Student: The target is a bacterial HTH domain-containing protein, with this sequence: MDLIEEYRWFREHSKDYPICSSELAKAFGVPRTTIRRMINTARSNGSPICSGQMGYYITTDKEEIKNTIQSLRGRISKMEKAITGLETCL

The starting minibinder is: MLRRLIEELRRMARVAKRALEEGDINEIEGMILFAQMQLILKALERLRRRGGGSSSSDDEEIERLARMYRILKEQFEAWLRRVLRRFRRRQ

The two are predicted to dock like this:
Amino acid sequence: MDLIEEYRWFREHSKDYPICSSELAKAFGVPRTTIRRMINTARSNGSPICSGQMGYYITTDKEEIKNTIQSLRGRISKMEKAITGLETCL
Amino acid sequence: MLRRLIEELRRMARVAKRALEEGDINEIEGMILFAQMQLILKALERLRRRGGGSSSSDDEEIERLARMYRILKEQFEAWLRRVLRRFRRRQ
Repeated sequence: MDLIEEYRWFREHSKDYPICSSELAKAFGVPRTTIRRMINTARSNGSPICSGQMGYYITTDKEEIKNTIQSLRGRISKMEKAITGLETCL
Repeated sequence: MLRRLIEELRRMARVAKRALEEGDINEIEGMILFAQMQLILKALERLRRRGGGSSSSDDEEIERLARMYRILKEQFEAWLRRVLRRFRRRQ
């Protein structure tokens, strides 16, 4: 019970302290690519890790999750444009 | 204010301690939590060095939380090494 309440509190306040990938990498002595891969894996398993301009945080706020989803969709669109461009070189 | 940061760090440390005891937090969520605790602790140390807004009881609590942070982070990193093959301490 108390742990569930503490996790809820944490997820409501994590947004106040965003942490970028370089800070995570420094804190744990791992490459930034390792951090990004771990984030992707956790998101794929349903972890609500969001990104803002200032870094990562965890939240239960559905609007923040939607914002992160939209940002990811924008990156997919840019990758699709790059692929289309390379296809013209074939 | 300094006391709000102390309270938030205290609560984050409780989350970390319980997560380690019960294994309810995944690897990267734990890394985010500890990095956020470090950020707060650094901010508290900067405020304390300036001498503004801290009492001797606040200083004692900051020192206690700093010790707790170090202990919990060592436990977390040990757990992390057992779970992740590539996550190894070099030093």

Tutor: All the structures and outcomes here are predictions from a structural model, and none has been verified by measurement.

Student: What does the binder mutation K73→F do?

Tutor: Predicted binding stays about the same. In helix 3, K73 lies against target F28 and hydrogen-bonds to the backbone of target A27. Phenylalanine keeps the F28 contact but cannot make the bond, and binder E77 also leaves F28. The starting design remains the template on which mutations are made.

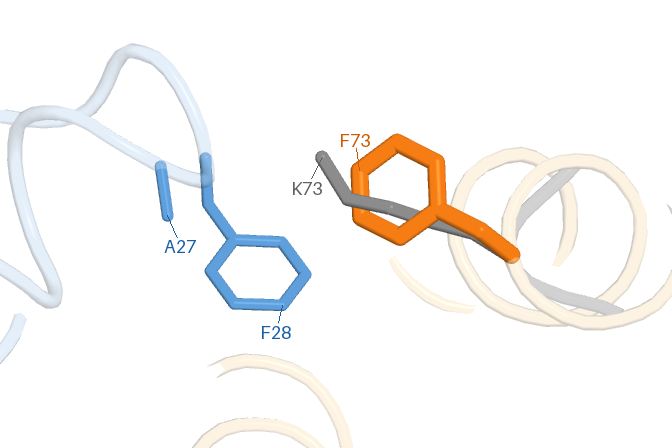
K73→F beside target A27 and F28, with the old side chain gray, the new one orange and target residues blue. Here and below, any dashes link polar atoms that lie close in one sampled model; the text goes by what most predictions agree on, which may be fewer bonds.

Student: And E27→Q/L39→F/F76→Y?

Tutor: The modelled interface is no better or worse, so these are dropped. In helix 2, position 27 only grazes target M38 either way, while F39 keeps the leucine's contact with target Y17 but loses I19. In helix 3, Y76 rests on target F28 as the phenylalanine did.

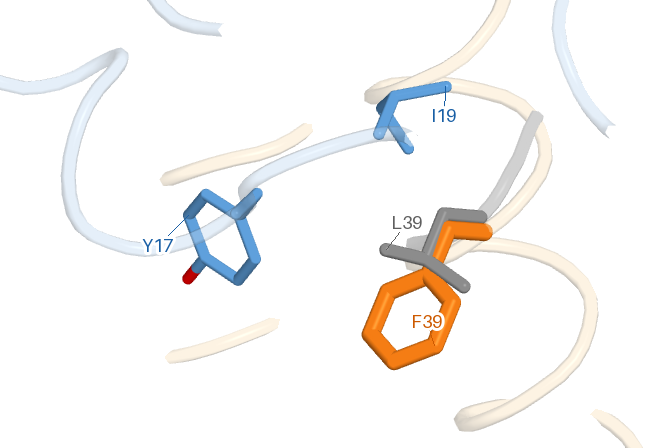
L39→F with target Y17 and I19.

Student: What about E8→D, in helix 1?

Tutor: It is predicted to improve binding and becomes the template. Aspartate keeps the glutamate's packing on target W9 and Y17 and its hydrogen bond to Y17, but the close approach to target D16 disappears. The shorter side chain may ease repulsion between the two acids.

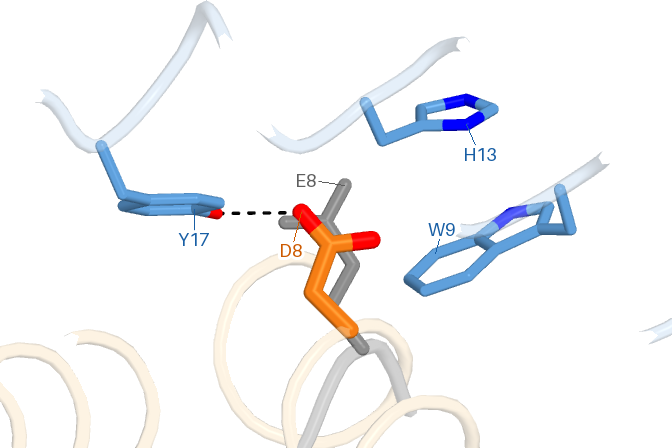
E8→D with target W9, H13 and Y17.

Student: How does E29→H/I32→F/L80→F fare?

Tutor: The modelled interface holds level, and the template stays. In helix 2, H29 trades a salt bridge to target R11 and a hydrogen bond to S47 for a hydrogen bond to R11 and packing on Y7. F32 extends beyond the isoleucine's partners, target L24, I49 and I58, to F10, I19, Y56 and Y57. In helix 3, F80 adds target M38 to its F28 contact. Meanwhile binder I28 loses target M38 and I39, so the extra bulk may simply redistribute the packing.

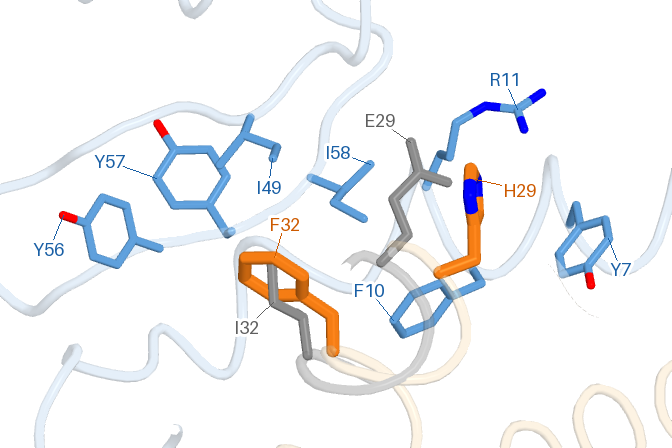
I32→F/E29→H with target Y7, F10, R11, I49 and Y56 to I58.

Student: What happens with N26→E, in the loop before helix 2?

Tutor: The modelled interface deteriorates sharply, and the mutation is discarded. N26 only brushes target A42, and E26 has no stable partner. The whole binder shifts, with its L5 and D8 losing their hold around target W9 and Y17. The faint original contact does not explain so large an effect.

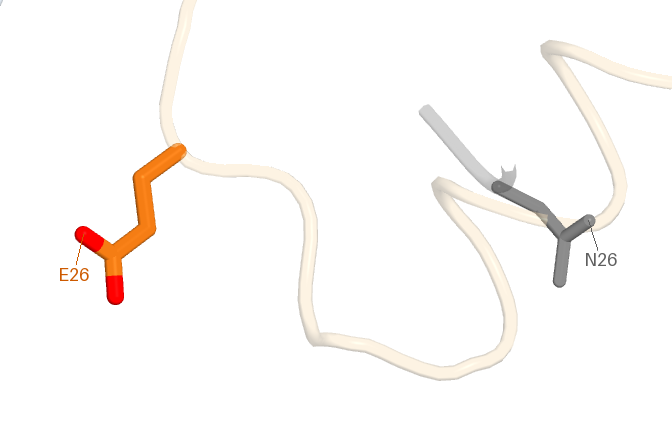
N26→E, with the old binder laid onto the new pose and no target residue near enough to draw.

Student: And Q38→L, in helix 2?

Tutor: Predicted binding is essentially unchanged, as is the template. The glutamine hardly reaches target A27 and the leucine makes no lasting contact, so the added hydrophobicity apparently has nothing to bury against.

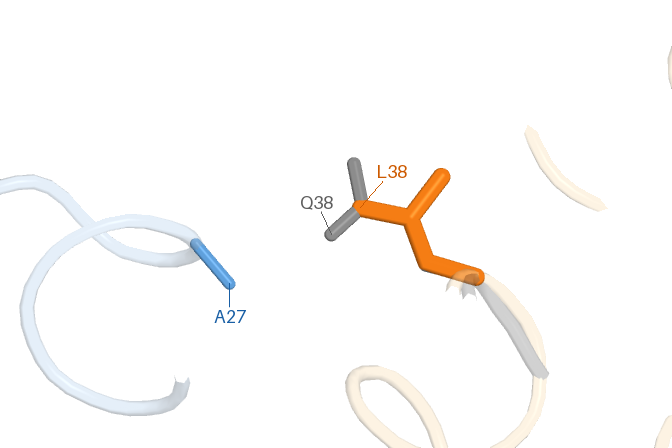
Q38→L with target A27.

Student: What comes of E27→K/I28→F/Q36→D?

Tutor: They are predicted to impair binding severely, leaving no reliable pose, and are rejected. In the template, E27 is peripheral, but I28 packs against target M38 and I39, and Q36 hydrogen-bonds to target S14 and the backbone of S14 and Y17. A ring might crowd the first site and a short acid might fail to span the second, but no single mutation can be blamed.

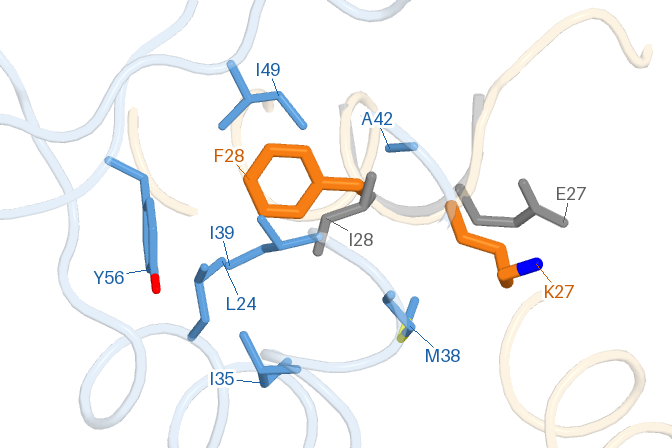
I28→F/E27→K with target L24, I35, M38, I39, A42, I49 and Y56.

Student: What about E27→A alone?

Tutor: It has no appreciable effect on predicted binding and is not kept. Alanine skims target M38 just as glutamate does, which suggests the acid contributes little.

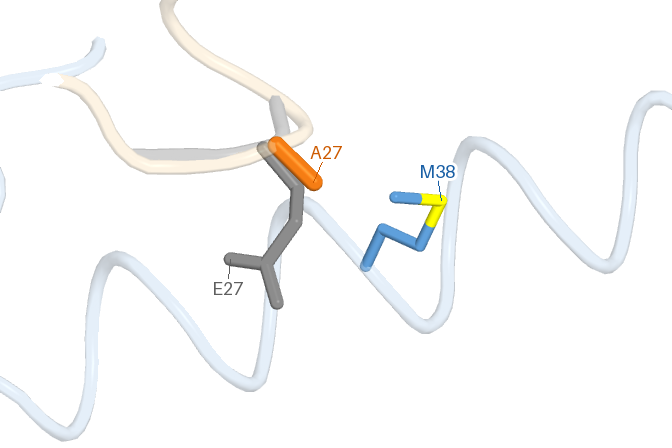
E27→A with target M38.

Student: And L5→M, early in helix 1?

Tutor: The modelled interface comes out much the same, so leucine stays. L5 packs against target Y17, whereas methionine only brushes the ring. That contact seems able to loosen at little cost.

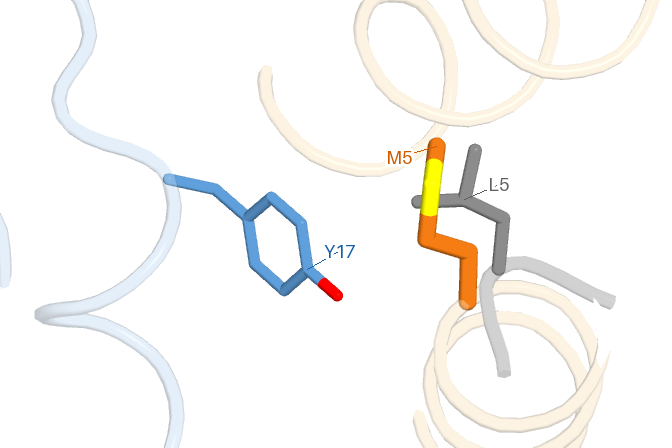
L5→M with target Y17.

Student: What does M31→A do?

Tutor: This one is predicted to impair binding and is set aside. From helix 2, M31 reaches both target F28 and M38, while alanine retains only F28. A long nonpolar side chain probably fills space between them that a methyl group leaves empty.

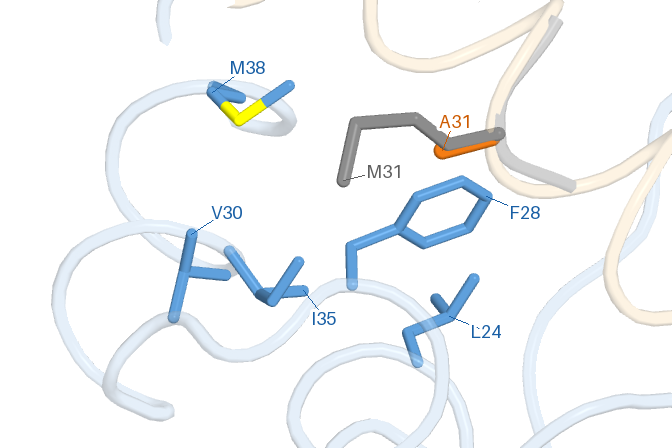
M31→A with target L24, F28, V30, I35 and M38.

Student: How about D8→E/L39→I/E74→R?

Tutor: The modelled interface deteriorates, so the template stands. E8 keeps the hydrogen bond to target Y17 but stops packing against it, and position 39 moves from target Y17 to I19. Position 74, in helix 3, has no steady partner either way. Poorer cover of Y17 may contribute, and undoing E8→D at a cost would fit the earlier trial, though these effects are not separated.

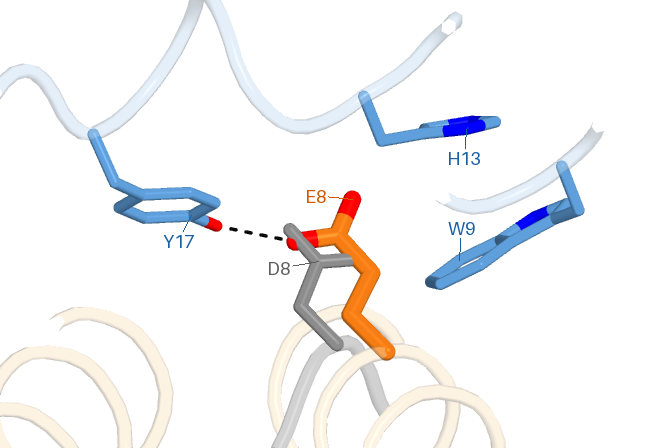
D8→E with target W9, H13 and Y17.

Student: And R14→Y, in helix 1?

Tutor: Predicted binding hardly moves, and arginine stays. Tyrosine gives up the salt bridge to target E6 but still packs on that residue, and it hydrogen-bonds to the backbone of target M1. The salt bridge therefore looks replaceable.

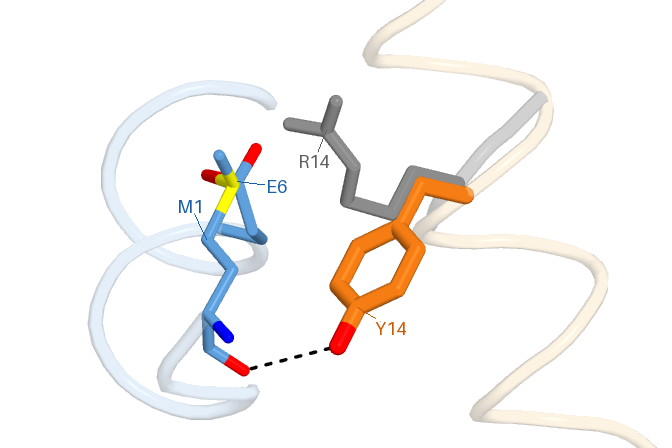
R14→Y with target M1 and E6.

Student: What is the result of V15→H/D24→F/L39→K?

Tutor: The modelled interface improves, and all three mutations join D8 in the template. In helix 1, H15 packs on target E6, Y7 and F10, as valine did. In the loop, D24 grazes target L3 and Y7, while F24 has no steady contact. K39 leaves target Y17 to lie along I19, hydrogen-bond to the backbone of P18 and form a salt bridge with E23. Lysine suits such a site, with a nonpolar stem and a charged tip, but the gain belongs to the set as a whole.

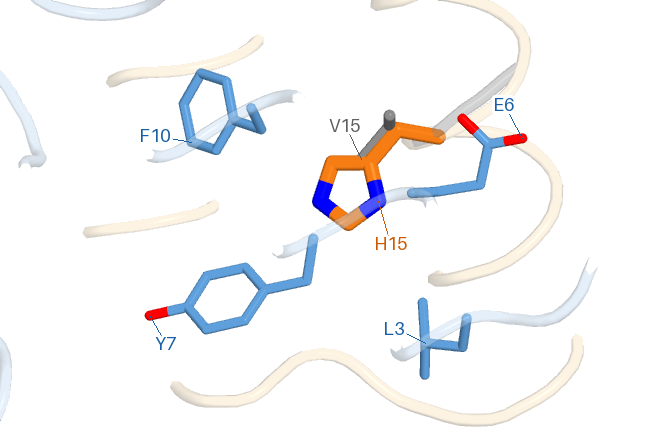
V15→H with target L3, E6, Y7 and F10.

Student: What does N26→E do on this template?

Tutor: This time the modelled interface is about level, and the mutation is not adopted. Where asparagine just brushes target A42 and S47, glutamate packs on A42 and hydrogen-bonds to N45, although binder I25 loses target Y7. Given the earlier result, its effect seems to depend on the surrounding sequence.

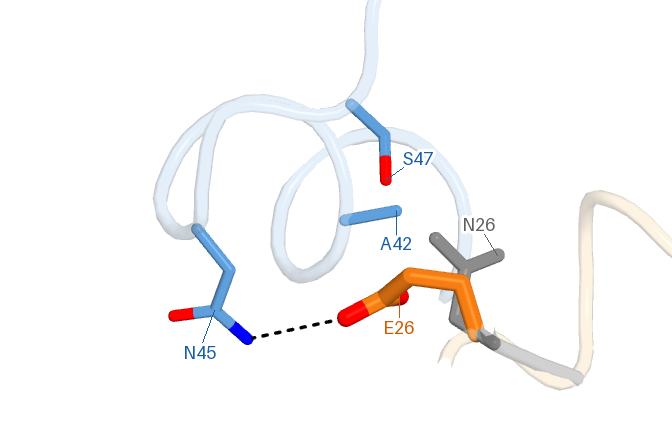
N26→E with target A42, N45 and S47.

Student: And M12→F, in helix 1?

Tutor: It is predicted to impair binding greatly and is rejected. M12 nestles among target W9, F10 and Y17. With phenylalanine the binder changes pose, and the ring ends up against target T59 instead. That aromatic cluster probably accommodates a flexible chain better than a rigid ring.

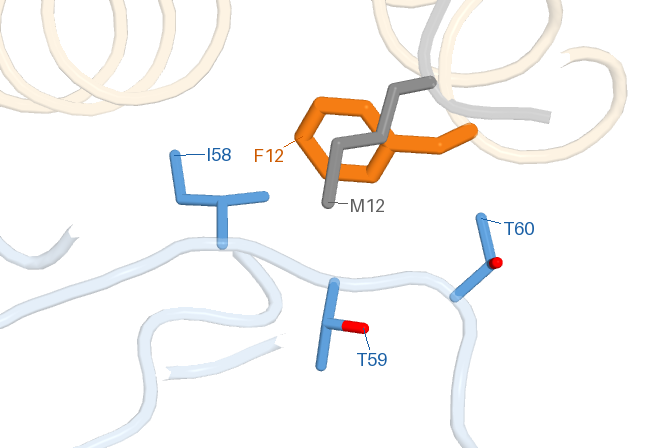
M12→F with target I58, T59 and T60, the old binder laid onto the new pose.

Student: What about D8→E/H15→V/K39→I?

Tutor: Together they are predicted to impair binding, so none is kept. E8 again stops packing on target Y17, and V15 lacks the histidine's contact with target Y7. I39 keeps target I19 but cannot bond to P18 or E23. Both acids at position 8 sit near target D16 here, so relief of repulsion is at best a partial explanation for the earlier gain with aspartate.

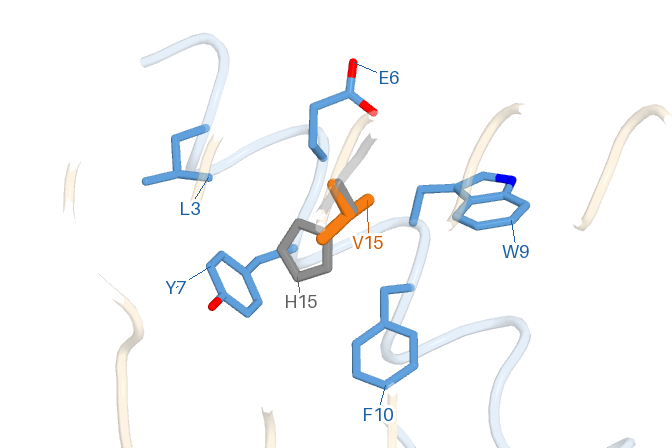
H15→V with target L3, E6, Y7, W9 and F10.

Student: How does E29→K fare?

Tutor: The modelled interface deteriorates, and glutamate stays. E29 hydrogen-bonds to target Y7 and S47, whereas lysine merely packs against S47 and I58. Histidine, tolerated earlier alongside other mutations, still made a hydrogen bond, so the loss may come from leaving this position without a polar partner or from adding positive charge.

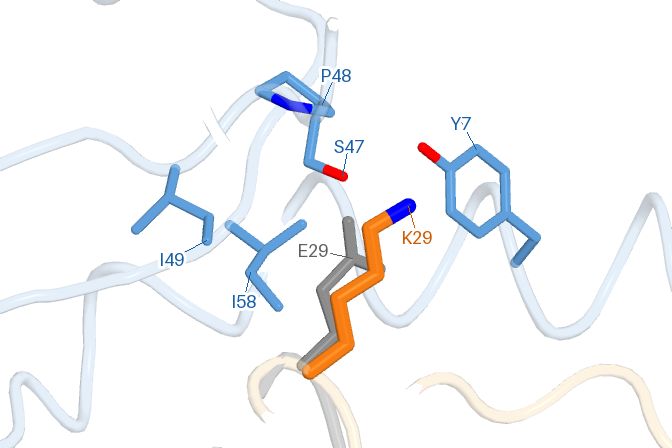
E29→K with target Y7, S47, P48, I49 and I58.

Student: And Q36→E?

Tutor: It is predicted to leave binding about as it is, and the template is retained. Glutamate loses the hydrogen bonds to the target backbone at S14 and Y17, but keeps the bond to the S14 side chain, still packs on Y17 and I19, and adds F10. Length may matter more than the amide, although the shorter aspartate appears only in combination.

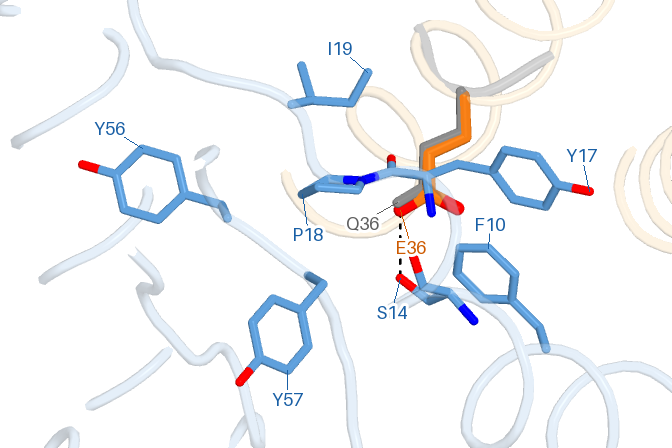
Q36→E with target F10, S14, Y17, P18, I19, Y56 and Y57.

Student: What happens with R11→D/H15→Q/F76→M?

Tutor: The modelled interface deteriorates, and these are dropped. In helix 1, D11 exchanges a salt bridge to target E6 for a hydrogen bond to W9. Q15 bonds to the backbone of target E6 but loses Y7. M76 scarcely reaches target F28, and binder K73 also comes away from it. Any of these losses could contribute.

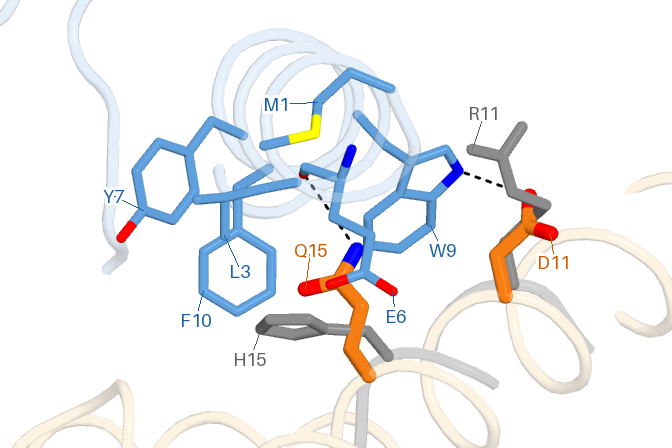
H15→Q/R11→D with target M1, L3, E6, Y7, W9 and F10.

Student: Which design is best overall?

Tutor: The one carrying E8→D/V15→H/D24→F/L39→K, which is predicted to bind better than the start and has a confidently modelled interface. Its sequence is: MLRRLIEDLRRMARHAKRALEEGFINEIEGMILFAQMQKILKALERLRRRGGGSSSSDDEEIERLARMYRILKEQFEAWLRRVLRRFRRRQ

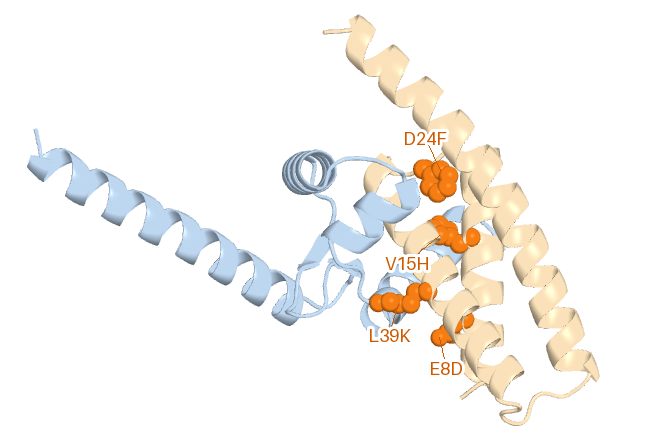
The whole final complex, with the target pale blue, the binder pale orange and side chains that differ from the start as orange spheres.

Student: So what does this target want from a binder?

Tutor: The predictions favor close nonpolar packing with well-placed polar groups around it. In binder helix 1, that means flexible M12 among target W9, F10 and Y17, and a short acid at position 8 bonding to Y17. In helix 2, I28, M31 and I32 cover the hydrophobic surface formed by target L24, F28, I35, M38, I39 and I49, while an aromatic at position 76 meets F28 from helix 3.

They also favor E29 bonding to target Y7 and S47, and glutamine or glutamate at position 36 reaching target S14. K39 near target E23, H15 against Y7 and R11 near E6 are supported too, though only through combined mutations. Binder positions 5, 14, 27, 38 and 73 each tolerate the single substitution tried.

The changes to avoid, on these predictions, are phenylalanine at 12, alanine at 31, lysine at 29 and the E27→K/I28→F/Q36→D combination. Glutamate at 26 is risky, and extra aromatic bulk at 32 and 80 shows no net benefit in the combination tried.